# Substitutions in a nanobody against a SprT-like protein

The target was a SprT-like domain-containing protein from a Marine Group I thaumarchaeote: MRSFKEYPEAIEVRDAKKVFTALQAMYSKLPKFPLVFKNLQTSKNLDKRGGGYLETSKLKGGKVIFVDKMIIDDSGLGSFEPDYAVVHEFAHVILAVTKGDLGHNKKHADLTYKLAQKFGLA

The starting binder was a nanobody, numbered sequentially here: QVQLQESGGGLVQAGGSLRLSCKASGIILRINTTTWYRQAPGKERELVALIRPSGNTKTVDSVKGRFTISRDNVQNTVYLEMNNLKPEDTAVYYCNALRFDTFEQYWGQGTQVTVSS

Modelled complex:
């Protein structure tokens, strides 16, 4: 049996990458974007939201939302495990790209729980 | 509407124990994250411990081995069991709940813990 030191990144980060990769495969027609891990646990941070957020952009005057990257907390002290945060943020990606909607509404909530169920998280 | 009600605080001598409770209504703690924070006079509020929907817990180093967070899903209540209390643990303790679907936070009113030497 391999020891934990044979896995240089935290198991939580590895699990989040697996969930992200699977989601990109499930939604392969959406534009691709990078997944980035960083420590979001700082004294002035706080509103980094359950451990993740999207950086997005729009064309001037346009309604289309582009996702530039997904950023997920890797501090180990995030409010949710990184894989939960990936599911939450990926629901935003789907709705942002297909509907121009980044809101926390019933559509986002329903999609978040649907995706979480596929990975045994809910 | 969401309400978090902390209880179980009080005055205790160093080396003693207390169990704080955070009873919730309007939010289901099993599917969301509950965090205990504390704030001592003149200091910034600091995270103490959290419990995630999975049941996974995290505890800061300064209280590790002395404090334990747990959840009773039937009573919709999260606990902070505090053992071997020190004067440095004196603070107002706050319960925080963070929703998985919105990432909105909710706060209780706090309960005072005072540890005398």
């Amino acid at each position: 049996m391999r020891s934990f030191k044979e896995y240089p990144e935290a198991i939580e980060v590895r699990d989040a990458k697996k969930v992200f990769t699977a989601l990109q495969a499930m939604y392969s027609k959406l534009p691709k974007f990078p997944l980035v891990f960083k420590n979001l646990q700082t004294s002035k941070n706080l509103d980094k939201r359950g451990g993740g957020y999207l950086e997005t952009s729009k064309l001037k005057g346009g309604k289309v939302i582009f996702v530039d990257k997904m950023i997920i907390d890797d501090s180990g002290l995030g409010s949710f495990e990184p894989d939960y945060a990936v599911v939450h943020e990926f629901a935003h990606v789907i709705l942002a790209v297909t509907k121009g909607d980044l809101g926390h509404n019933k559509k986002h909530a329903d999609l978040t729980y649907k995706l979480a169920q596929k990975f045994g998280l809910a | 509407q969401v309400q978090l009600q902390e209880s179980g605080g009080g005055l205790v001598q160093a080396g003693g124990s207390l169990r704080l409770s955070c009873k919730a209504s309007g939010i289901i703690l099993r599917i969301n994250t509950t965090t205990w924070y504390r704030q001592a006079p003149g200091k910034e509020r600091e995270l103490v411990a959290l419990i995630r929907p999975s049941g996974n817990t995290k505890t800061v180093d300064s209280v590790k081995g002395r404090f334990t967070i747990s959840r009773d899903n039937v009573q919709n209540t999260v606990y902070l069991e505090m053992n071997n209390l020190k004067p440095e643990d004196t603070a107002v303790y706050y319960c925080n709940a963070l929703r998985f679907d919105t990432f909105e936070q909710y706060w209780g009113q706090g309960t005072q813990v005072t540890v005398s030497s």

The target site combined helical residues, including Tyr84, Val87, His88 and Thr112, with loops bearing Leu46, Gly50 and the stretch from Gly76 to Glu81. All three of the binder's complementarity-determining regions (CDRs) touched target Phe80.

All structures and changes in binding came from a computational model, not from measurement. Each step modified the best design so far, called the reference.

## Step 1: T33F, R99Y and F103Q

Together, T33F, R99Y and F103Q were predicted to destabilize the complex severely. No reliable binding arrangement emerged. Binder Thr33 (CDR1) had hydrogen-bonded to the target's Ser79 backbone, and Phe103 (CDR3) had rested against target Gly50, Phe80 and His88, while Arg99 only grazed Phe80. The individual effects could not be separated.

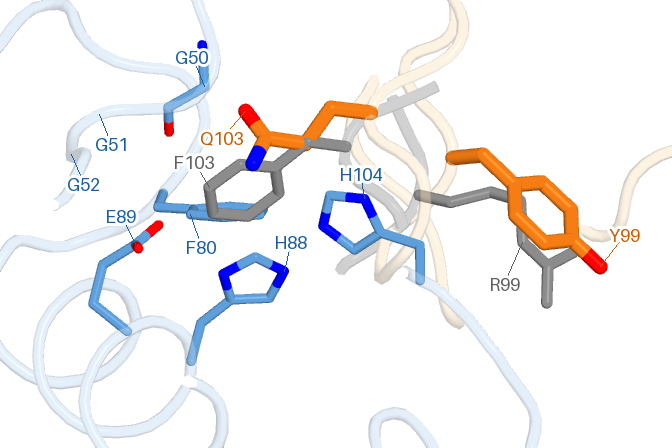
F103Q and R99Y near target Gly50, Phe80 and His88, with old side chains gray, new ones orange and target residues blue. In every panel, a dashed line is a polar contact in that particular model; the text counts only contacts that most of the models share.

## Step 2: F103Y

Once F103Y was made, the predicted interaction strengthened. The tyrosine kept the ring's contacts with target Gly50, Phe80 and His88 and also reached His104. Its hydroxyl plausibly suited the polar histidines without sacrificing aromatic packing. This design became the reference.

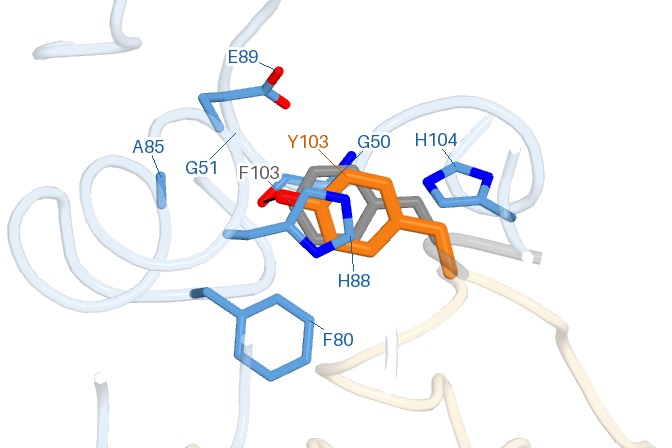
F103Y near target Phe80, His88 and His104.

## Step 3: I31V, P53I and Y103F

With I31V, P53I and Y103F, the computed verdict was impairment. The shorter Val31 (CDR1) lost target Tyr113, Ile53 (CDR2) lost the proline's packing against target Phe80 and Tyr84, and Phe103 no longer reached Gly50 or His104. The binder shifted, and the reference stood.

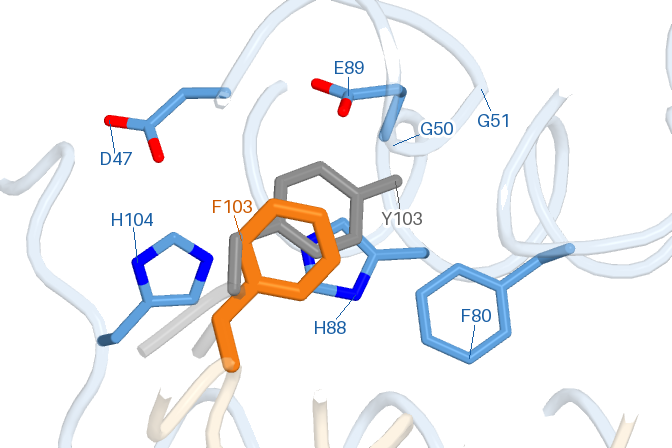
Y103F near target Gly50, Phe80, His88 and His104.

## Step 4: N32S, F100Y and D101G

Introducing N32S, F100Y and D101G weakened predicted binding. In CDR3, Tyr100 hydrogen-bonded to target Ser79 and Glu81 but gave up the phenylalanine's contacts with Val87, Thr112 and Ala116. Gly101 traded a backbone bond to target His108 for one to Tyr84, and Ser32 lost only marginal contacts. The new bonds apparently did not compensate for lost helix packing in the shifted complex.

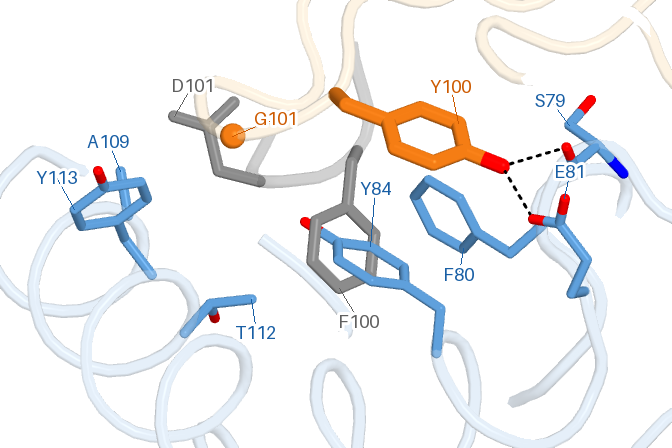
F100Y and D101G near target Ser79, Glu81, Tyr84 and Thr112.

## Step 5: T35S, K58N and D101F

The combination of T35S, K58N and D101F left the complex's predicted stability essentially unchanged, and was not adopted. Phe101 preserved the aspartate's backbone bond to target His108 and its neighboring packing, suggesting that the charge was dispensable. Asn58 (CDR2) lost a hydrogen bond to target Gly76, and Ser35 a glancing contact with Leu46.

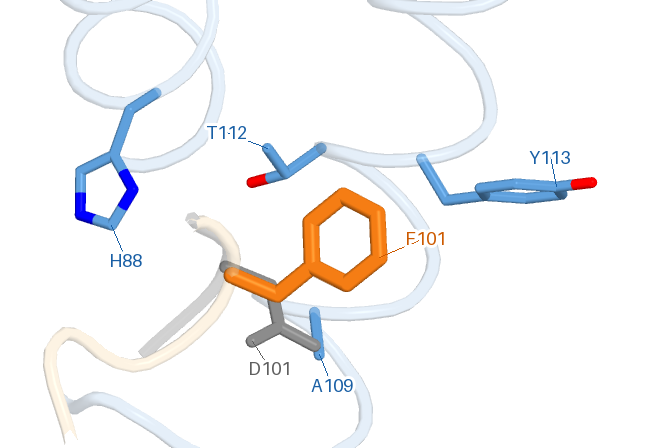
D101F near target Ala109, Thr112 and Tyr113.

## Step 6: T33D

Once T33D was made, the predicted interaction was badly undermined, with no dependable placement of the binder. Threonine had combined a hydrogen bond to target Ser79 with packing against Phe80. Aspartate lacks its methyl group, and burying a charge beside that ring was probably costly.

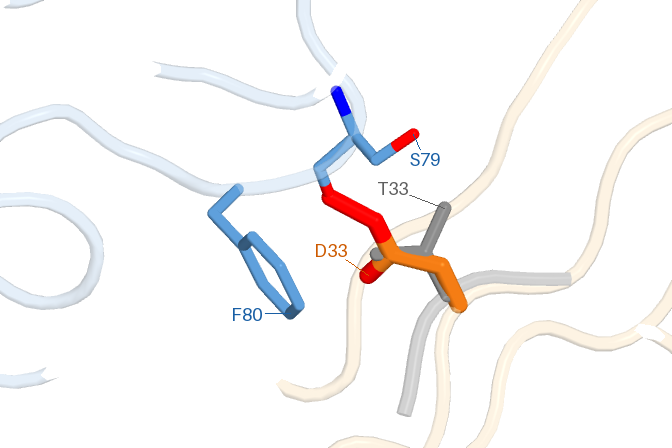
T33D beside target Ser79 and Phe80.

## Step 7: L98R, R99H and F100R

For L98R, R99H and F100R in CDR3, the computed verdict was improvement. Leu98 had packed only against target Phe80. Arg98, with a long chain ending in hydrogen-bond donors, kept that contact, reached Gly50 and bonded to Ser79 and the Leu46 backbone. His99 remained peripheral, while Arg100 retained target Phe80 and Tyr84 but lost Val87, Thr112 and Ala116.

Arg98 seemed the likeliest source of the gain, although the binder also shifted and its Lys58 formed a salt bridge with target Glu12. All three substitutions entered the reference.

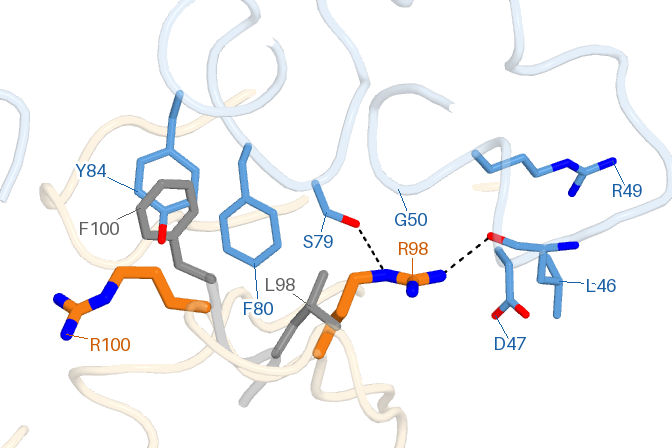
F100R and L98R near target Leu46, Gly50, Ser79, Phe80 and Tyr84.

## Step 8: R52Q, R98M and R100I

Introducing R52Q, R98M and R100I greatly weakened predicted binding. Gln52 (CDR2) kept bonds to the target loop's backbone but lost the salt bridge to Glu12. Met98 still packed against target Gly50 and Phe80 but lacked arginine's hydrogen bonds, and Ile100 lost a backbone bond to Tyr84. Any of these polar losses could have contributed.

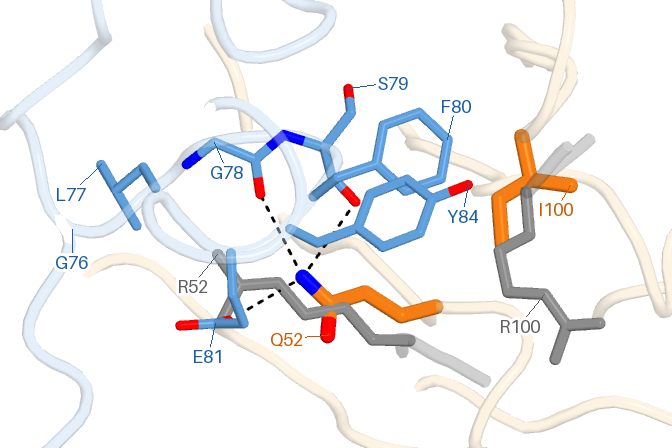
R52Q and R100I near target Gly78, Ser79, Phe80 and Tyr84.

## Step 9: L50I, H99R and R100F

Together, L50I, H99R and R100F were predicted to stabilize the complex. Ile50 (CDR2) touched target Leu77 as leucine had, and position 99 stayed peripheral. The restored Phe100 regained target Val87, Thr112 and the backbone bond to His88, while binder Asp101 again bonded to His108. Renewed packing against the helices probably explained the gain. This became the reference, with Arg98 and Tyr103 retained.

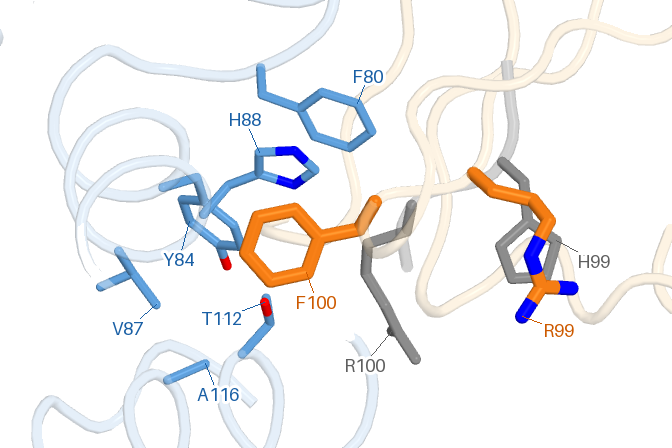
R100F and H99R near target Phe80, Tyr84, Val87 and Thr112.

## Step 10: R52K, R99Y and Y103D

Once R52K, R99Y and Y103D were made, the predicted interaction deteriorated sharply, leaving no credible docked structure. Binder Arg52 had bonded to the backbone of target Gly76 and Gly78. Replacing Tyr103 with a short, charged residue removed a ring from beside target Phe80 and His88, a plausible but unisolated cause.

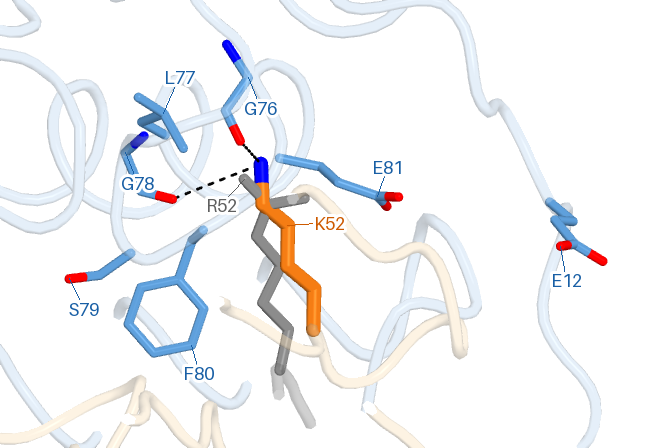
R52K near target Gly76, Gly78 and Glu81.

## Step 11: K58I, F100I and Y103L

With K58I, F100I and Y103L, the computed verdict was severe impairment. Position 58 remained marginal, but Ile100 lost target Val87, Thr112 and His88, and Leu103 exchanged Gly50 for His104. The binder shifted, pulling its Thr33 and Pro53 off target Phe80. Aliphatic side chains seemed poor replacements for this pair of rings.

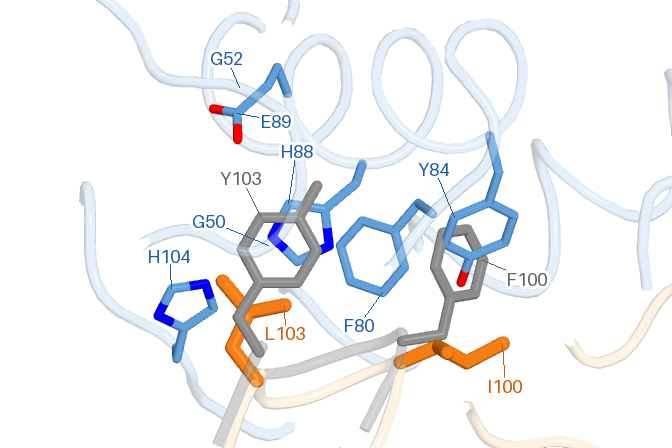
Y103L and F100I near target Phe80, Tyr84 and His88.

## Step 12: I50V, S54R and D101Y

Introducing I50V, S54R and D101Y greatly weakened predicted binding. Val50 scarcely reached target Leu77, and binder Arg52 lost its bonds to Gly76 and Gly78. However, Arg54 (CDR2) gained a salt bridge to target Asp83 while losing Tyr84, and Tyr101 added packing against Thr112 and Tyr113. This mixed picture did not explain so large a decline.

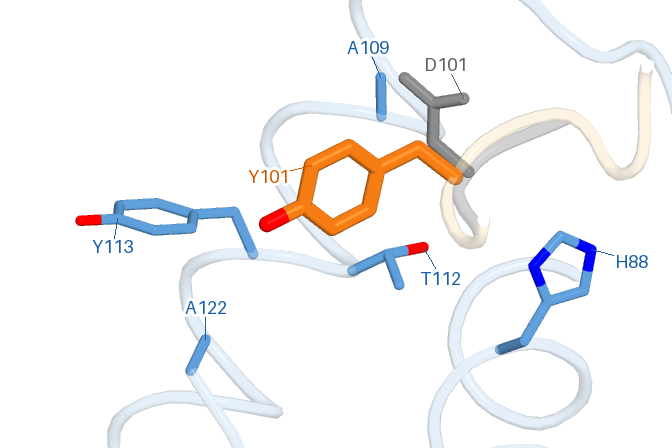
D101Y near target Ala109, Thr112 and Tyr113.

## Step 13: F100V

F100V alone was predicted to destabilize the complex severely. Valine still touched target Phe80 and Tyr84 but lost Val87, Thr112 and the backbone bond to His88. Binder Pro53 and Ser54 also lost their packing against the target's rings. A short, branched side chain apparently could neither fill this hydrophobic site nor support the neighboring CDR2 contacts.

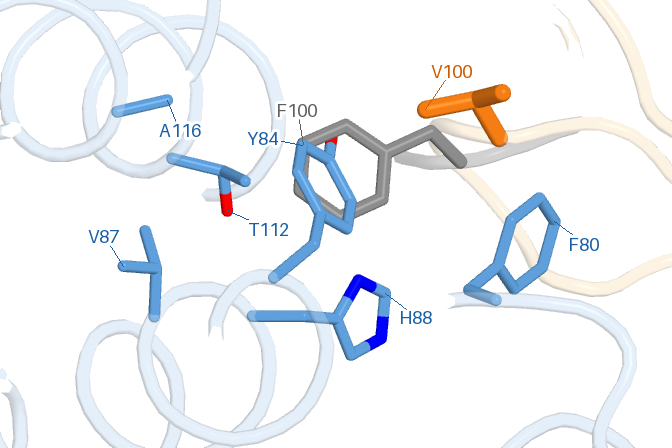
F100V near target Phe80, Tyr84, Val87 and Thr112.

## Step 14: R52P

Once R52P was made, the predicted interaction remained much as in the reference, which was kept. Proline lost arginine's bonds to target Gly76 and Gly78, but new bonds, from binder Asn56 to target Glu81 and binder Arg98 to target Asp47, may have compensated. Arg52 thus appeared replaceable despite its well-connected position.

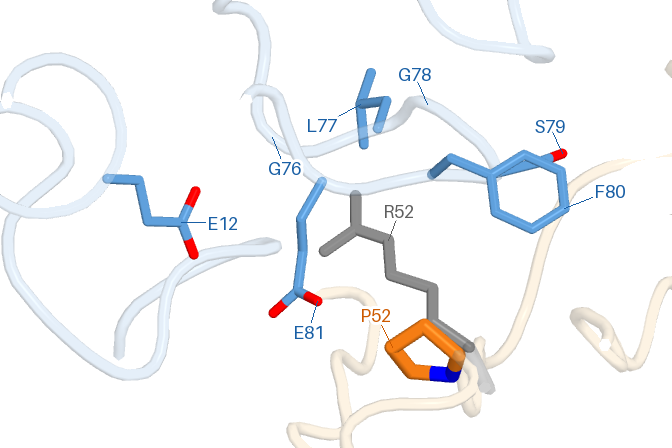
R52P near target Gly76, Gly78, Ser79 and Glu81.

## Step 15: T33F

For T33F alone, the computed verdict was severe impairment. The ring packed against target Phe80 and Tyr84 but forfeited the hydrogen bond to Ser79, while binder Ile50 lost target Leu77 and Pro53 lost Phe80. Its bulk probably disturbed the surrounding fit, which may also have contributed in step 1.

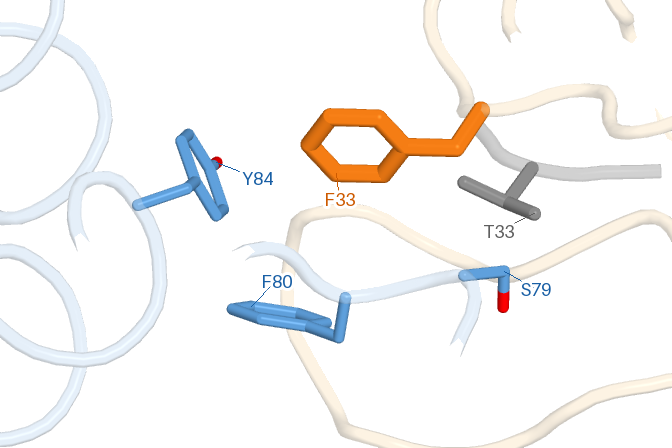
T33F near target Ser79, Phe80 and Tyr84.

## Step 16: I50F, P53V and K58Y

Introducing I50F, P53V and K58Y into CDR2 weakened predicted binding. Phe50 added target Leu46 to its Leu77 contact, Tyr58 packed more firmly against Leu77, and Val53 retained Phe80 and Tyr84. The binder shifted, but the contacts offered no clear explanation.

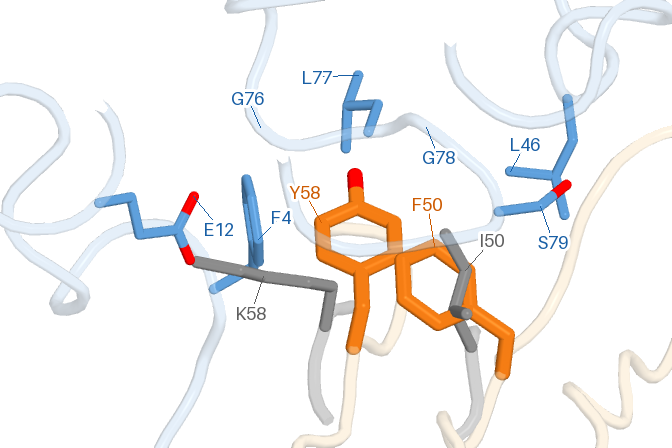
I50F and K58Y near target Leu46 and Leu77.

## Step 17: P53Q, S54G and F100H

Together, P53Q, S54G and F100H were predicted to destabilize the complex severely. Gln53 left target Phe80 and Tyr84, and Gly54 lost serine's hydrogen bond to Glu81. The smaller, more polar His100 kept target Phe80 but lost Val87 and Thr112. Several neighboring supports thus disappeared at once, probably explaining the decline.

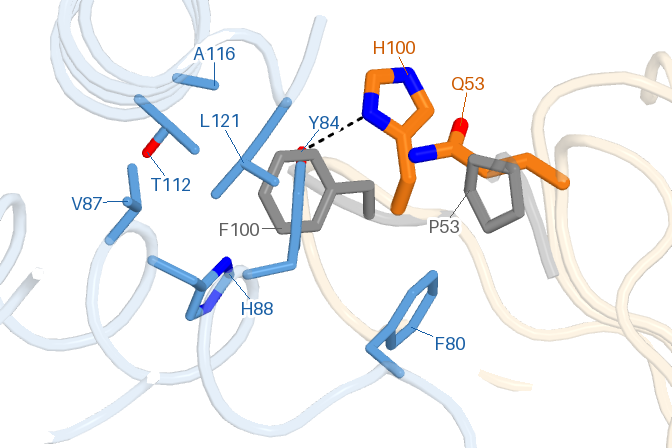
F100H and P53Q near target Phe80, Tyr84 and Val87.

## The final design

The best design came from step 9 and carried L50I, L98R and F103Y: QVQLQESGGGLVQAGGSLRLSCKASGIILRINTTTWYRQAPGKERELVAIIRPSGNTKTVDSVKGRFTISRDNVQNTVYLEMNNLKPEDTAVYYCNARRFDTYEQYWGQGTQVTVSS

It was predicted to bind far better than the starting nanobody, with a confidently modelled interface.

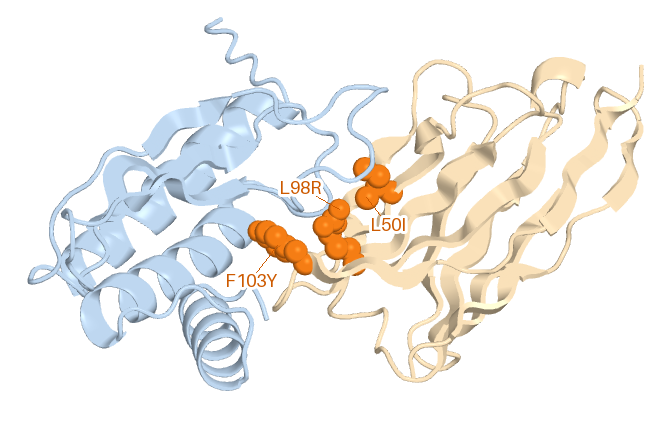
The final complex, with the target pale blue, the binder pale orange and side chains differing from the start shown as orange spheres.

## What this target wants from a binder

The predictions favored surrounding target Phe80 with binder positions 33, 53, 98, 100 and 103. Single substitutions gave the firmest evidence: small, uncharged threonine at 33 to bond with target Ser79, phenylalanine at 100 to reach Val87 and Thr112, and tyrosine at 103 beside His88.

Combined substitutions suggested arginine at 98 for hydrogen bonds to the target's loops, proline at 53 against its rings, serine at 54 beside Glu81, and leucine or isoleucine at 50 against Leu77. Binder positions 101 and 102 contributed backbone bonds to target His108 and His104, and positions 52 and 101 each tolerated a very different side chain.

The predictions disfavored bulk or negative charge at 33, short branched residues at 100 and, less certainly, loss of the ring at 103. Added contacts did not by themselves improve predicted binding, especially when the fit around target Phe80 and Tyr84 was disturbed.